# Nanobody variants against a bacterial cyclic nucleotide-binding domain

The target is a cyclic nucleotide-binding domain-containing protein from bacteria.

Target sequence: MLWETLGRWKRSSPELDRIQFLKTVPFFDRLSNRQLKTVSDIMFERNYDTDESIFEEGQPGAALFLILDGKIAIEIFRETSTRLAVLERGAFFGEMALLDDTPRSANARALEPTRTLALYRNDLNGLMDRHARTACQIYRSLASMIGDRLRSTNELVQMKISADTARLE

Starting nanobody, numbered sequentially along the chain: QLQLVESGGGLVQAGGSMRLSCAASGSITDSLMGWHRQAPGKQRELVAAIKGELTLYDDSVKGRFTISRDNTKNTVYLQMNSLKVEDTAVYYCARFSLSPDSGYDYWGQGTQVTVSS

Structure prediction before any mutation:
């Protein structure tokens, strides 16, 4: 049975769904709708099964991943696993790969079937040739996030130092 | 997308107590969680943090404030006792992402705490 009224359809196109999703992610707040489409065109869907590894500590990083659906654990492993975060739809991870190819600092593992969008460093570098303003906005968002993380880390370090000093006194 | 919603703020007299709650829309079991506050004209400052059983406190609140969590309710608490006028601020709940490659922090909208003398 085919039914159409006033230009409505039973389902949206995958491209329109992607753009609407990207609009909800604060990382892209600096981008116009046109710029979002440009970035969306260079992102690739990568999907993972439960317990599948997205990347492991020590591997060269190549891409940032944005979670469309599912859950990702960020973990480090020594003698036992330490979970640093659980990330869900709208979160991203692996962002340091956009800066350079330094080794991954943690493991990323799917906790359930997970769909992601990957943004590769080389594709972002290529974007600078034709869409430099859009690429610049991405780097500004990354810089702002790193700055916020640095401030949070500094506060926790100071709090830990103060706690240790009081215990010795 | 993970959302954090603070509640429990309001007006309280100096020397009183108040308990703030932070409800998360998803699991916070393994997360580093914290409370920040921002007084008028001041920068936002970290007050307390919790990961698993480990807790840290700013010196100005140590002994008076207690951070805790209930993982079955995905909720973090801040019990504030012996409140002072200088504790007046908007209090924000946060989920921290301190490791490289782990994304960015999540913040709640804040809840106002006003301590009157």
């Amino acid at each position: 049975m085919l039914w159409e009224t006033l230009g409505r359809w039973k389902r949206s196109s995958p491209e329109l769904d992607r753009i609407q999703f990207l609009k909800t992610v604060p990382f892209f707040d600096r981008l116009s709708n046109r710029q979002l489409k440009t970035v969306s065109d260079i992102m690739f869907e990568r999907n993972y099964d439960t317990d599948e590894s997205i990347f492991e500590e020590g591997q060269p990083g190549a891409a940032l991943f944005l979670i469309l659906d599912g859950k990702i654990a960020i973990e480090i492993f020594r003698e036992t696993s330490t979970r640093l975060a659980v990330l869900e739809r709208g979160a991203f991870f692996g962002e340091m790969a956009l800066l350079d190819d330094t080794p991954r600092s943690a493991n990323a593992r799917a906790l359930e079937p997970t769909r992601t969008l990957a943004l590769y460093r080389n594709d972002l570098n290529g974007l600078m040739d034709r869409h430099a303003r859009t690429a610049c906005q991405i780097y500004r968002s990354l810089a702002s996030m790193i700055g916020d993380r640095l401030r949070s880390t500094n506060e926790l370090v100071q709090m830990k130092i103060s706690a240790d000093t009081a215990r010795l006194e | 997308q993970l959302q954090l919603v603070e509640s429990g703020g309001g007006l309280v007299q100096a020397g009183g107590s108040m308990r703030l709650s932070c409800a998360a829309s998803g699991s916070i079991t393994d997360s580093l969680m914290g409370w920040h506050r921002q007084a008028p004209g001041k920068q936002r400052e970290l007050v307390a943090a919790i990961k698993g059983e480990l807790t840290l406190y700013d010196d100005s609140v140590k002994g008076r404030f207690t951070i805790s969590r209930d993982n079955t309710k995905n909720t973090v608490y801040l019990q504030m006792n012996s409140l002072k006028v200088e504790d007046t601020a908007v209090y924000y709940c946060a989920r921290f992402s301190l490791s490289p490659d782990s994304g960015y922090d999540y913040w709640g909208q804040g809840t106002q705490v006003t301590v009157s003398s």

Every structure and every effect on binding described here comes from computational prediction, not from measurement.

## 1. Tryptophan in place of Tyr104

Tryptophan in place of Tyr104, in the binder's CDR3 loop, is predicted to impair binding severely. In the starting design, the tyrosine rests against Pro26, Phe92 and Met145, a hydrophobic patch on the target. With tryptophan, the prediction finds no reliable placement for the nanobody. The double ring may be too large for this site, and the starting design remains the running best.

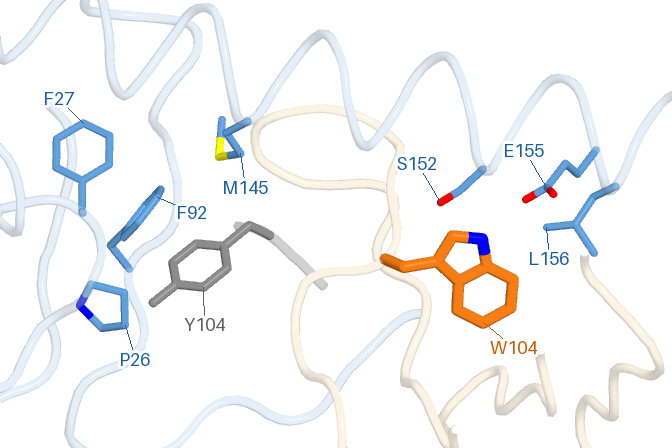
Tryptophan (orange) in place of Tyr104 (gray), laid onto the earlier pose, with target residues including Pro26, Phe92 and Met145 in blue. Each close-up shows one of several predicted models, with close polar atoms joined by dashes; the description keeps to bonds found in a majority of the models.

## 2. Alanine in place of Gly103

With alanine in place of Gly103 in CDR3, the variant ranks far lower than the running best. The glycine backbone hydrogen-bonds to the target's Glu95 and Arg149, and adding just a methyl group leaves the binding mode uncertain. Glycine can adopt backbone angles that other residues disfavor, and the loop may need that freedom to form these bonds.

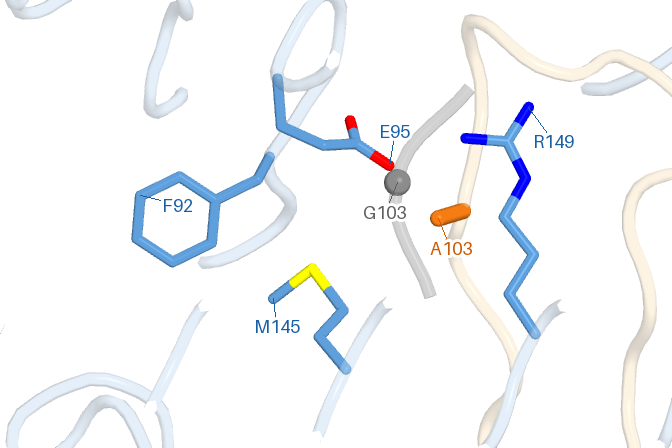
Alanine in place of Gly103, beside the target's Phe92, Glu95, Met145 and Arg149.

## 3. Arginine in place of Gly103

Arginine in place of the binder's Gly103 comes out far behind in the prediction. An arginine could in principle pair with the target's Glu95, but it also brings positive charge toward the glycine's other partner, Arg149. No dependable complex emerges, so any effect of charge cannot be separated from the loss of glycine's flexibility.

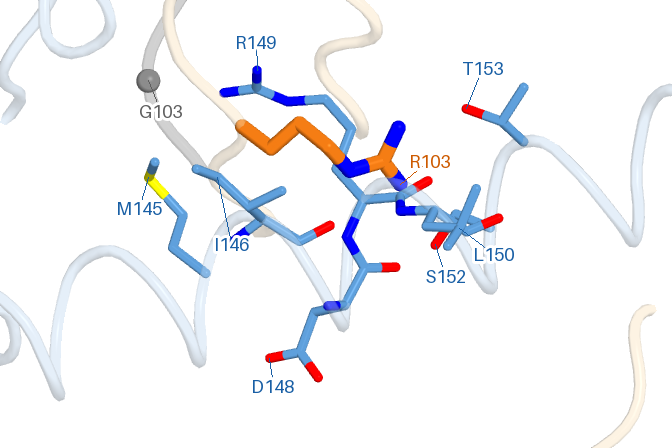
Arginine in place of Gly103, overlaid on the earlier pose with the target's Met145, Asp148, Arg149 and Ser152.

## 4. Tyrosine in place of Ser99

Tyrosine in place of Ser99 in CDR3 is predicted to improve binding. Serine only grazes the target's Leu84 and Arg149, whereas tyrosine lies against Ile76, Leu84 and Ser105 and hydrogen-bonds to Arg78. The ring probably covers nonpolar surface beyond serine's reach while bringing a hydroxyl to a polar partner.

Nearby, binder Asp101 gains a hydrogen bond to the backbone of target Ser105, and binder Ser102 loses contact with target Ile76. This variant becomes the running best.

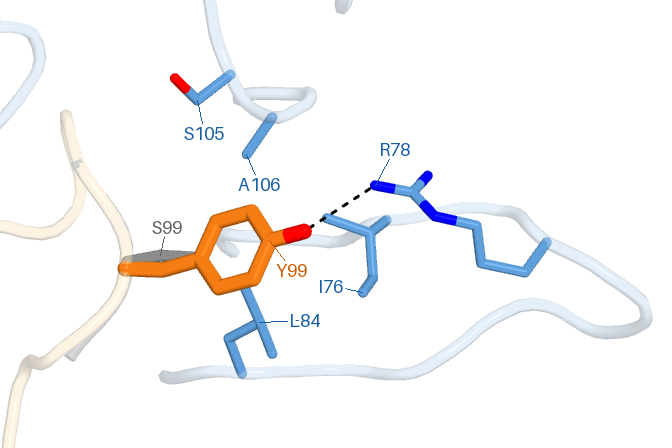
Tyrosine in place of Ser99, among the target's Ile76, Arg78, Leu84, Ser105 and Ala106.

## 5. Tryptophan in place of Tyr106

The variant with tryptophan in place of Tyr106, at the end of CDR3, ranks higher. Tyrosine makes only glancing contact with the target's Ala91, while tryptophan settles against both Gly90 and Ala91. Such small residues can leave a shallow surface, which plausibly suits a broad, flat ring.

Binder Leu98 gains a backbone hydrogen bond to target Arg149 and gives up its packing against Ser152. Binder Gln1 loses its backbone hydrogen bond with target Arg89. Trp106 is carried forward alongside Tyr99.

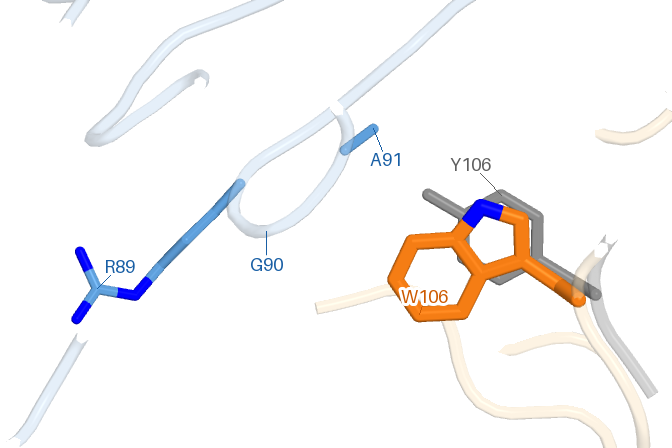
Tryptophan in place of Tyr106, next to the target's Arg89, Gly90 and Ala91.

## 6. Valine in place of Pro100

With valine in place of Pro100 in CDR3, the nanobody is expected to be a weaker binder. Proline sits against the target's Met96 and Ser105. Valine keeps the Met96 contact but meets Ser105 through a backbone hydrogen bond instead.

Binder Leu98 loses its packing and hydrogen bond with target Arg149, and binder Asp101 loses its bond to the backbone of target Ser105, although binder Ser102 regains target Ile76. These scattered effects suggest that proline's rigid ring helps position its neighbors. Pro100 stays.

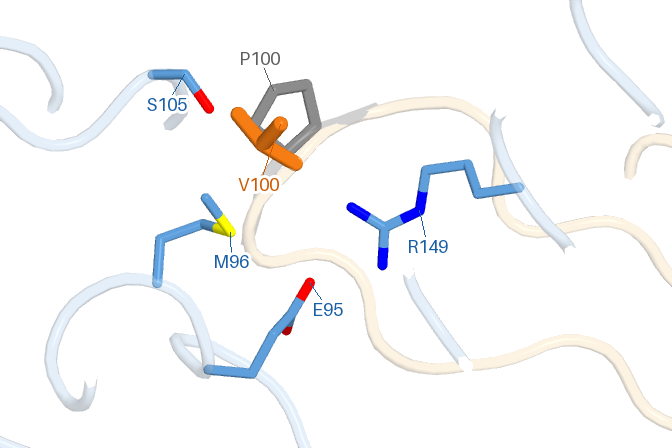
Valine in place of Pro100, with the target's Glu95, Met96, Ser105 and Arg149.

## 7. Tyrosine in place of Ser31

Tyrosine in place of Ser31, in CDR1, comes out behind in the prediction. Serine scarcely reaches the target's Leu84, while tyrosine contacts Ala85 and Val86 and hydrogen-bonds to the Val86 backbone. Binder Leu32 also picks up target Leu156.

However, the salt bridge from binder Asp30 to target Arg83 disappears, as do the hydrogen bond from binder Lys51 to that arginine's backbone and the packing of binder Leu98 against target Arg149. Accommodating the ring may cost more than its new contacts return, and the change is not kept.

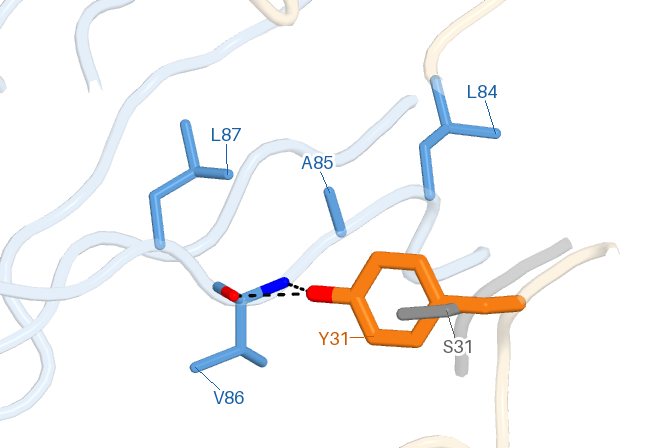
Tyrosine in place of Ser31, along the target's Leu84, Ala85, Val86 and Leu87.

## 8. Phenylalanine in place of Gly103

Phenylalanine in place of the binder's Gly103 is predicted to impair binding. Glycine's hydrogen bonds to target Glu95 and Arg149 give way to a backbone hydrogen bond with Phe92 and packing against Phe92 and Met145.

The wider interface rearranges too. Binder Arg95 gains a salt bridge to target Glu88, the backbone of binder Tyr99 bonds to target Arg149, and binder Lys51 switches from the backbone of target Arg83 to that of Leu84. Binder Asp30 loses its salt bridge to target Arg83, and binder Phe96 leaves target Ser152. Since this large residue fares less badly than alanine, size alone cannot explain the preference for glycine, which stays.

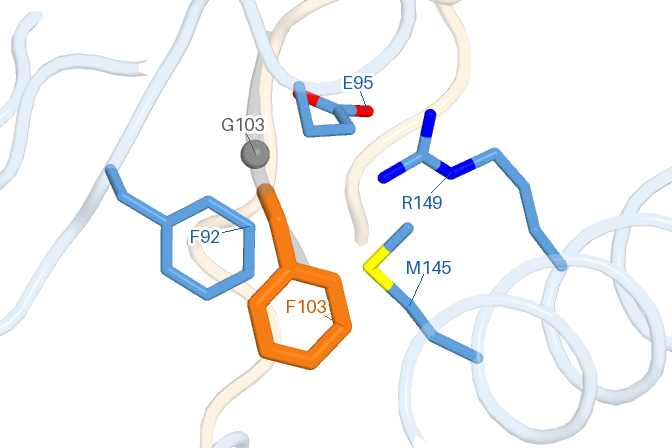
Phenylalanine in place of Gly103, near the target's Phe92, Glu95, Met145 and Arg149.

## 9. Arginine in place of Asp101

Arginine in place of Asp101 in CDR3 ranks far lower than the running best. The aspartate forms a salt bridge with the target's Arg104 and hydrogen-bonds to the backbone of Glu95, Met96 and Ser105, while its own backbone pairs with target Gly94.

It also lies close to the like charge of target Glu95, which might seem to invite a positive residue. Yet the arginine variant cannot be placed with confidence, probably because a long cation cannot accept those hydrogen bonds and would repel target Arg104.

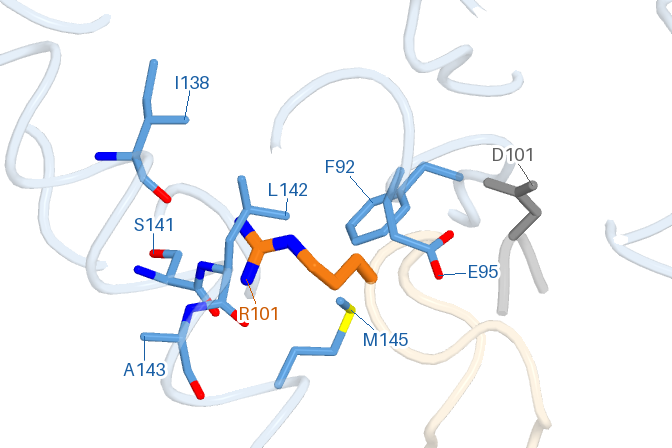
Arginine in place of Asp101, superimposed on the earlier pose with the target's Phe92, Glu95, Leu142 and Met145.

## 10. Phenylalanine in place of Tyr104

With phenylalanine in place of Tyr104 in CDR3, the nanobody is expected to be a stronger binder. In the running best, tyrosine touches the target's Pro26, Phe92 and Met145 and hydrogen-bonds to the Gly90 backbone. Phenylalanine gives up that bond and Pro26, keeps Phe92 and Met145, and adds Phe27, Glu95 and Leu142.

Without the hydroxyl, the ring seems to seat better in this largely hydrophobic pocket. Binder Asp101 also gains packing against target Ser105. Phe104 joins Tyr99 and Trp106 in the running best.

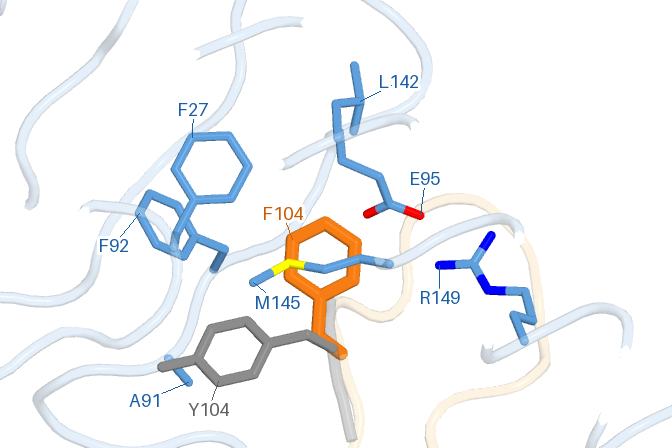
Phenylalanine in place of Tyr104, with target residues including Phe27, Phe92, Glu95, Leu142 and Met145.

## 11. Glutamate in place of Trp106

Glutamate in place of the binder's Trp106 comes out far behind in the prediction. Tryptophan covers the target's Gly90 and Ala91, and with glutamate no trustworthy arrangement of the two proteins is found. Neither target residue offers a positive charge, so a carboxylate is probably a poor substitute for the ring.

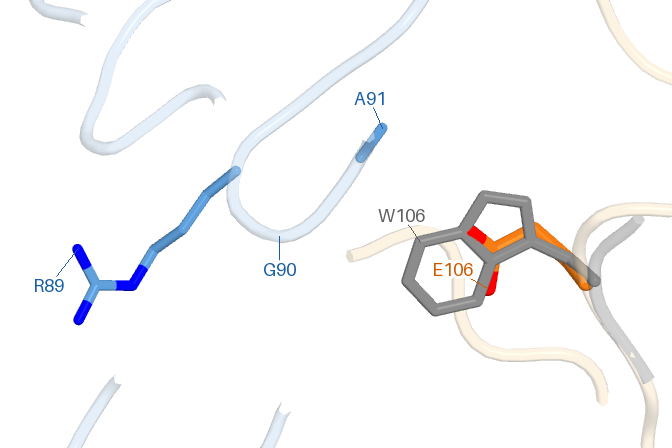
Glutamate in place of Trp106, laid onto the earlier pose beside the target's Arg89, Gly90 and Ala91.

## 12. Aspartate in place of Gly103

Aspartate in place of the binder's Gly103 is predicted to impair binding greatly. Of glycine's hydrogen-bond partners on the target, Arg149 could attract an aspartate and Glu95 would repel it, but the modelled complex is too uncertain to show either. Small, aromatic, positive and negative replacements all trail glycine, which points to a backbone requirement.

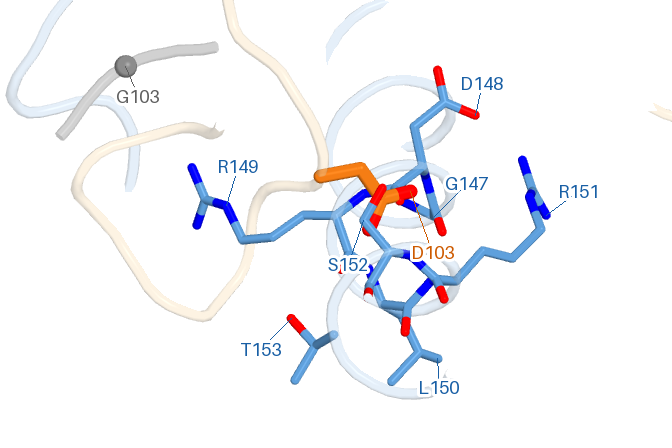
Aspartate in place of Gly103, overlaid on the earlier pose with target residues Gly147 through Thr153.

## 13. Tryptophan in place of Phe104

The variant with tryptophan in place of the binder's Phe104 ranks far lower. Phenylalanine fits among the target's Phe27, Phe92, Glu95, Leu142 and Met145, whereas tryptophan leaves the nanobody without a well-defined position. This matches variant 1 in a different background and supports the idea that the pocket has room for only a single ring.

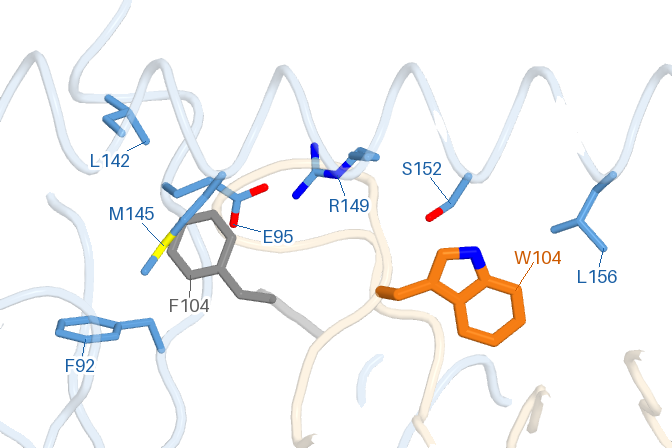
Tryptophan in place of Phe104, set on the earlier pose with the target's Phe92, Glu95, Leu142 and Met145.

## 14. Asparagine in place of Tyr99

Asparagine in place of Tyr99 in CDR3 is expected to give a weaker binder. Tyrosine here spans the target's Ile76, Leu84, Ser105 and Ala106 and bonds to Arg78. Asparagine retains only Leu84, probably because it lacks both the length and the nonpolar face.

Binder Asp105 gains a hydrogen bond to target Ser152, but binder Lys62 loses one to target Ser162. The binder's Leu98 and Asp101 also lose packing against target Arg149 and Ser105, respectively. Tyr99 is retained.

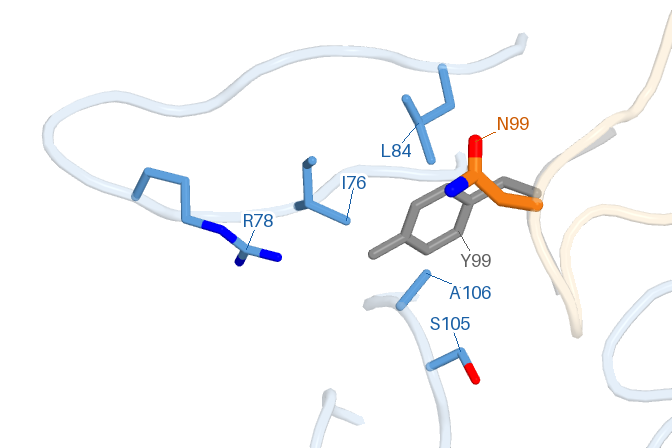
Asparagine in place of Tyr99, with the target's Ile76, Arg78, Leu84, Ser105 and Ala106.

## 15. Serine in place of Phe96

Serine in place of Phe96, near the start of CDR3, comes out far behind in the prediction. Phenylalanine leans on the target's Ser152, and the serine variant yields no reliable complex. That modest contact does not explain so large an effect, though the ring might also support the loop's shape.

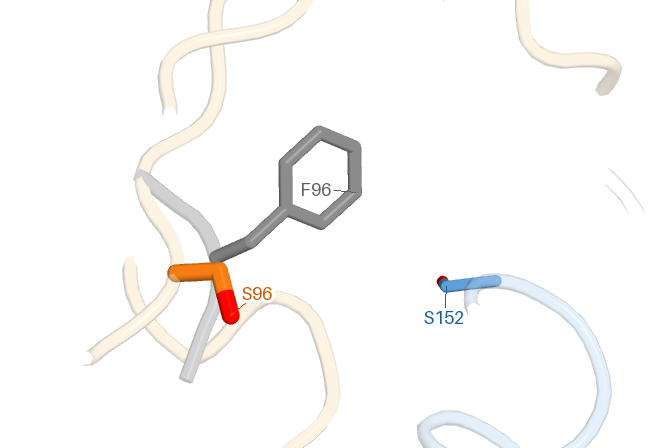
Serine in place of Phe96, laid onto the earlier pose near the target's Ser152.

## 16. Serine in place of Tyr99

Serine in place of the binder's Tyr99, a return to the starting residue, ranks lower. The ring's packing and its bond to target Arg78 are replaced by faint contact with the target's Leu84, Glu95 and Arg149. Binder Leu98 loses packing against target Arg149, as do binder Pro100 and Asp101 against target Ser105. Tyrosine thus appears to help seat the surrounding loop, and the running best is unchanged.

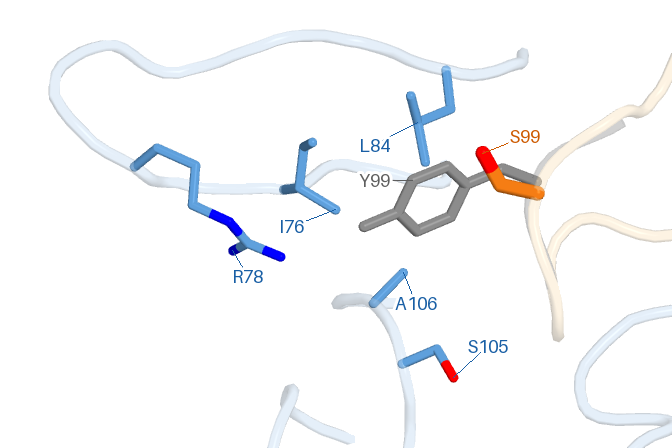
Serine in place of Tyr99, shown with the target's Ile76, Arg78, Leu84, Ser105 and Ala106.

## The best design and what the predictions favor

Variant 10 is the best overall. It carries Tyr99, Phe104 and Trp106, has a confidently predicted interface, and ranks far higher than the starting design.

Final nanobody sequence: QLQLVESGGGLVQAGGSMRLSCAASGSITDSLMGWHRQAPGKQRELVAAIKGELTLYDDSVKGRFTISRDNTKNTVYLQMNSLKVEDTAVYYCARFSLYPDSGFDWWGQGTQVTVSS

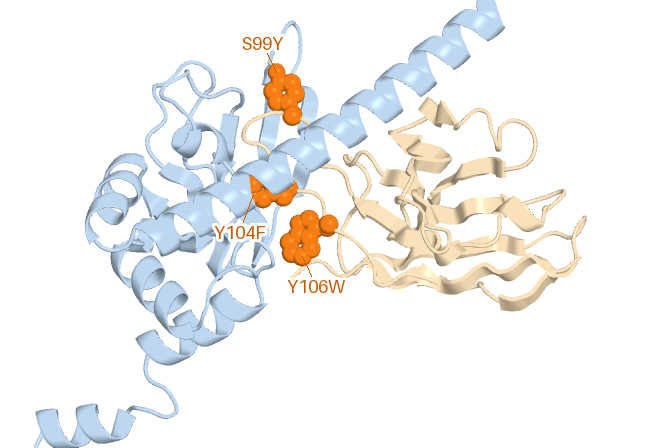
The whole final complex, with the target in pale blue, the binder in pale orange and the side chains that differ from the start as orange spheres.

The predictions favor an interface carried mainly by CDR3, with each aromatic residue matched to its site. Binder position 99 does best with tyrosine, which covers target Ile76 and Leu84 and reaches Arg78. Position 104 prefers phenylalanine in the pocket lined by target Phe27, Phe92, Leu142 and Met145. Position 106 prefers tryptophan over target Gly90 and Ala91.

They also favor keeping the binder's Phe96, the rigid Pro100, the acidic Asp101 facing target Arg104, and Gly103 with its backbone bonds to target Glu95 and Arg149. The binder's framework residues Leu46 and Leu56 add packing on the target helix around Met159, although no variant tests them.

The changes to avoid, as modelled, are tryptophan at binder position 104, replacements for Gly103, charge reversal at 101, valine at 100, glutamate at 106, and small polar residues at 96 or 99. Extra local contact is not enough: tyrosine at 31 and phenylalanine at 103 both add packing, but both disturb interactions elsewhere and rank lower.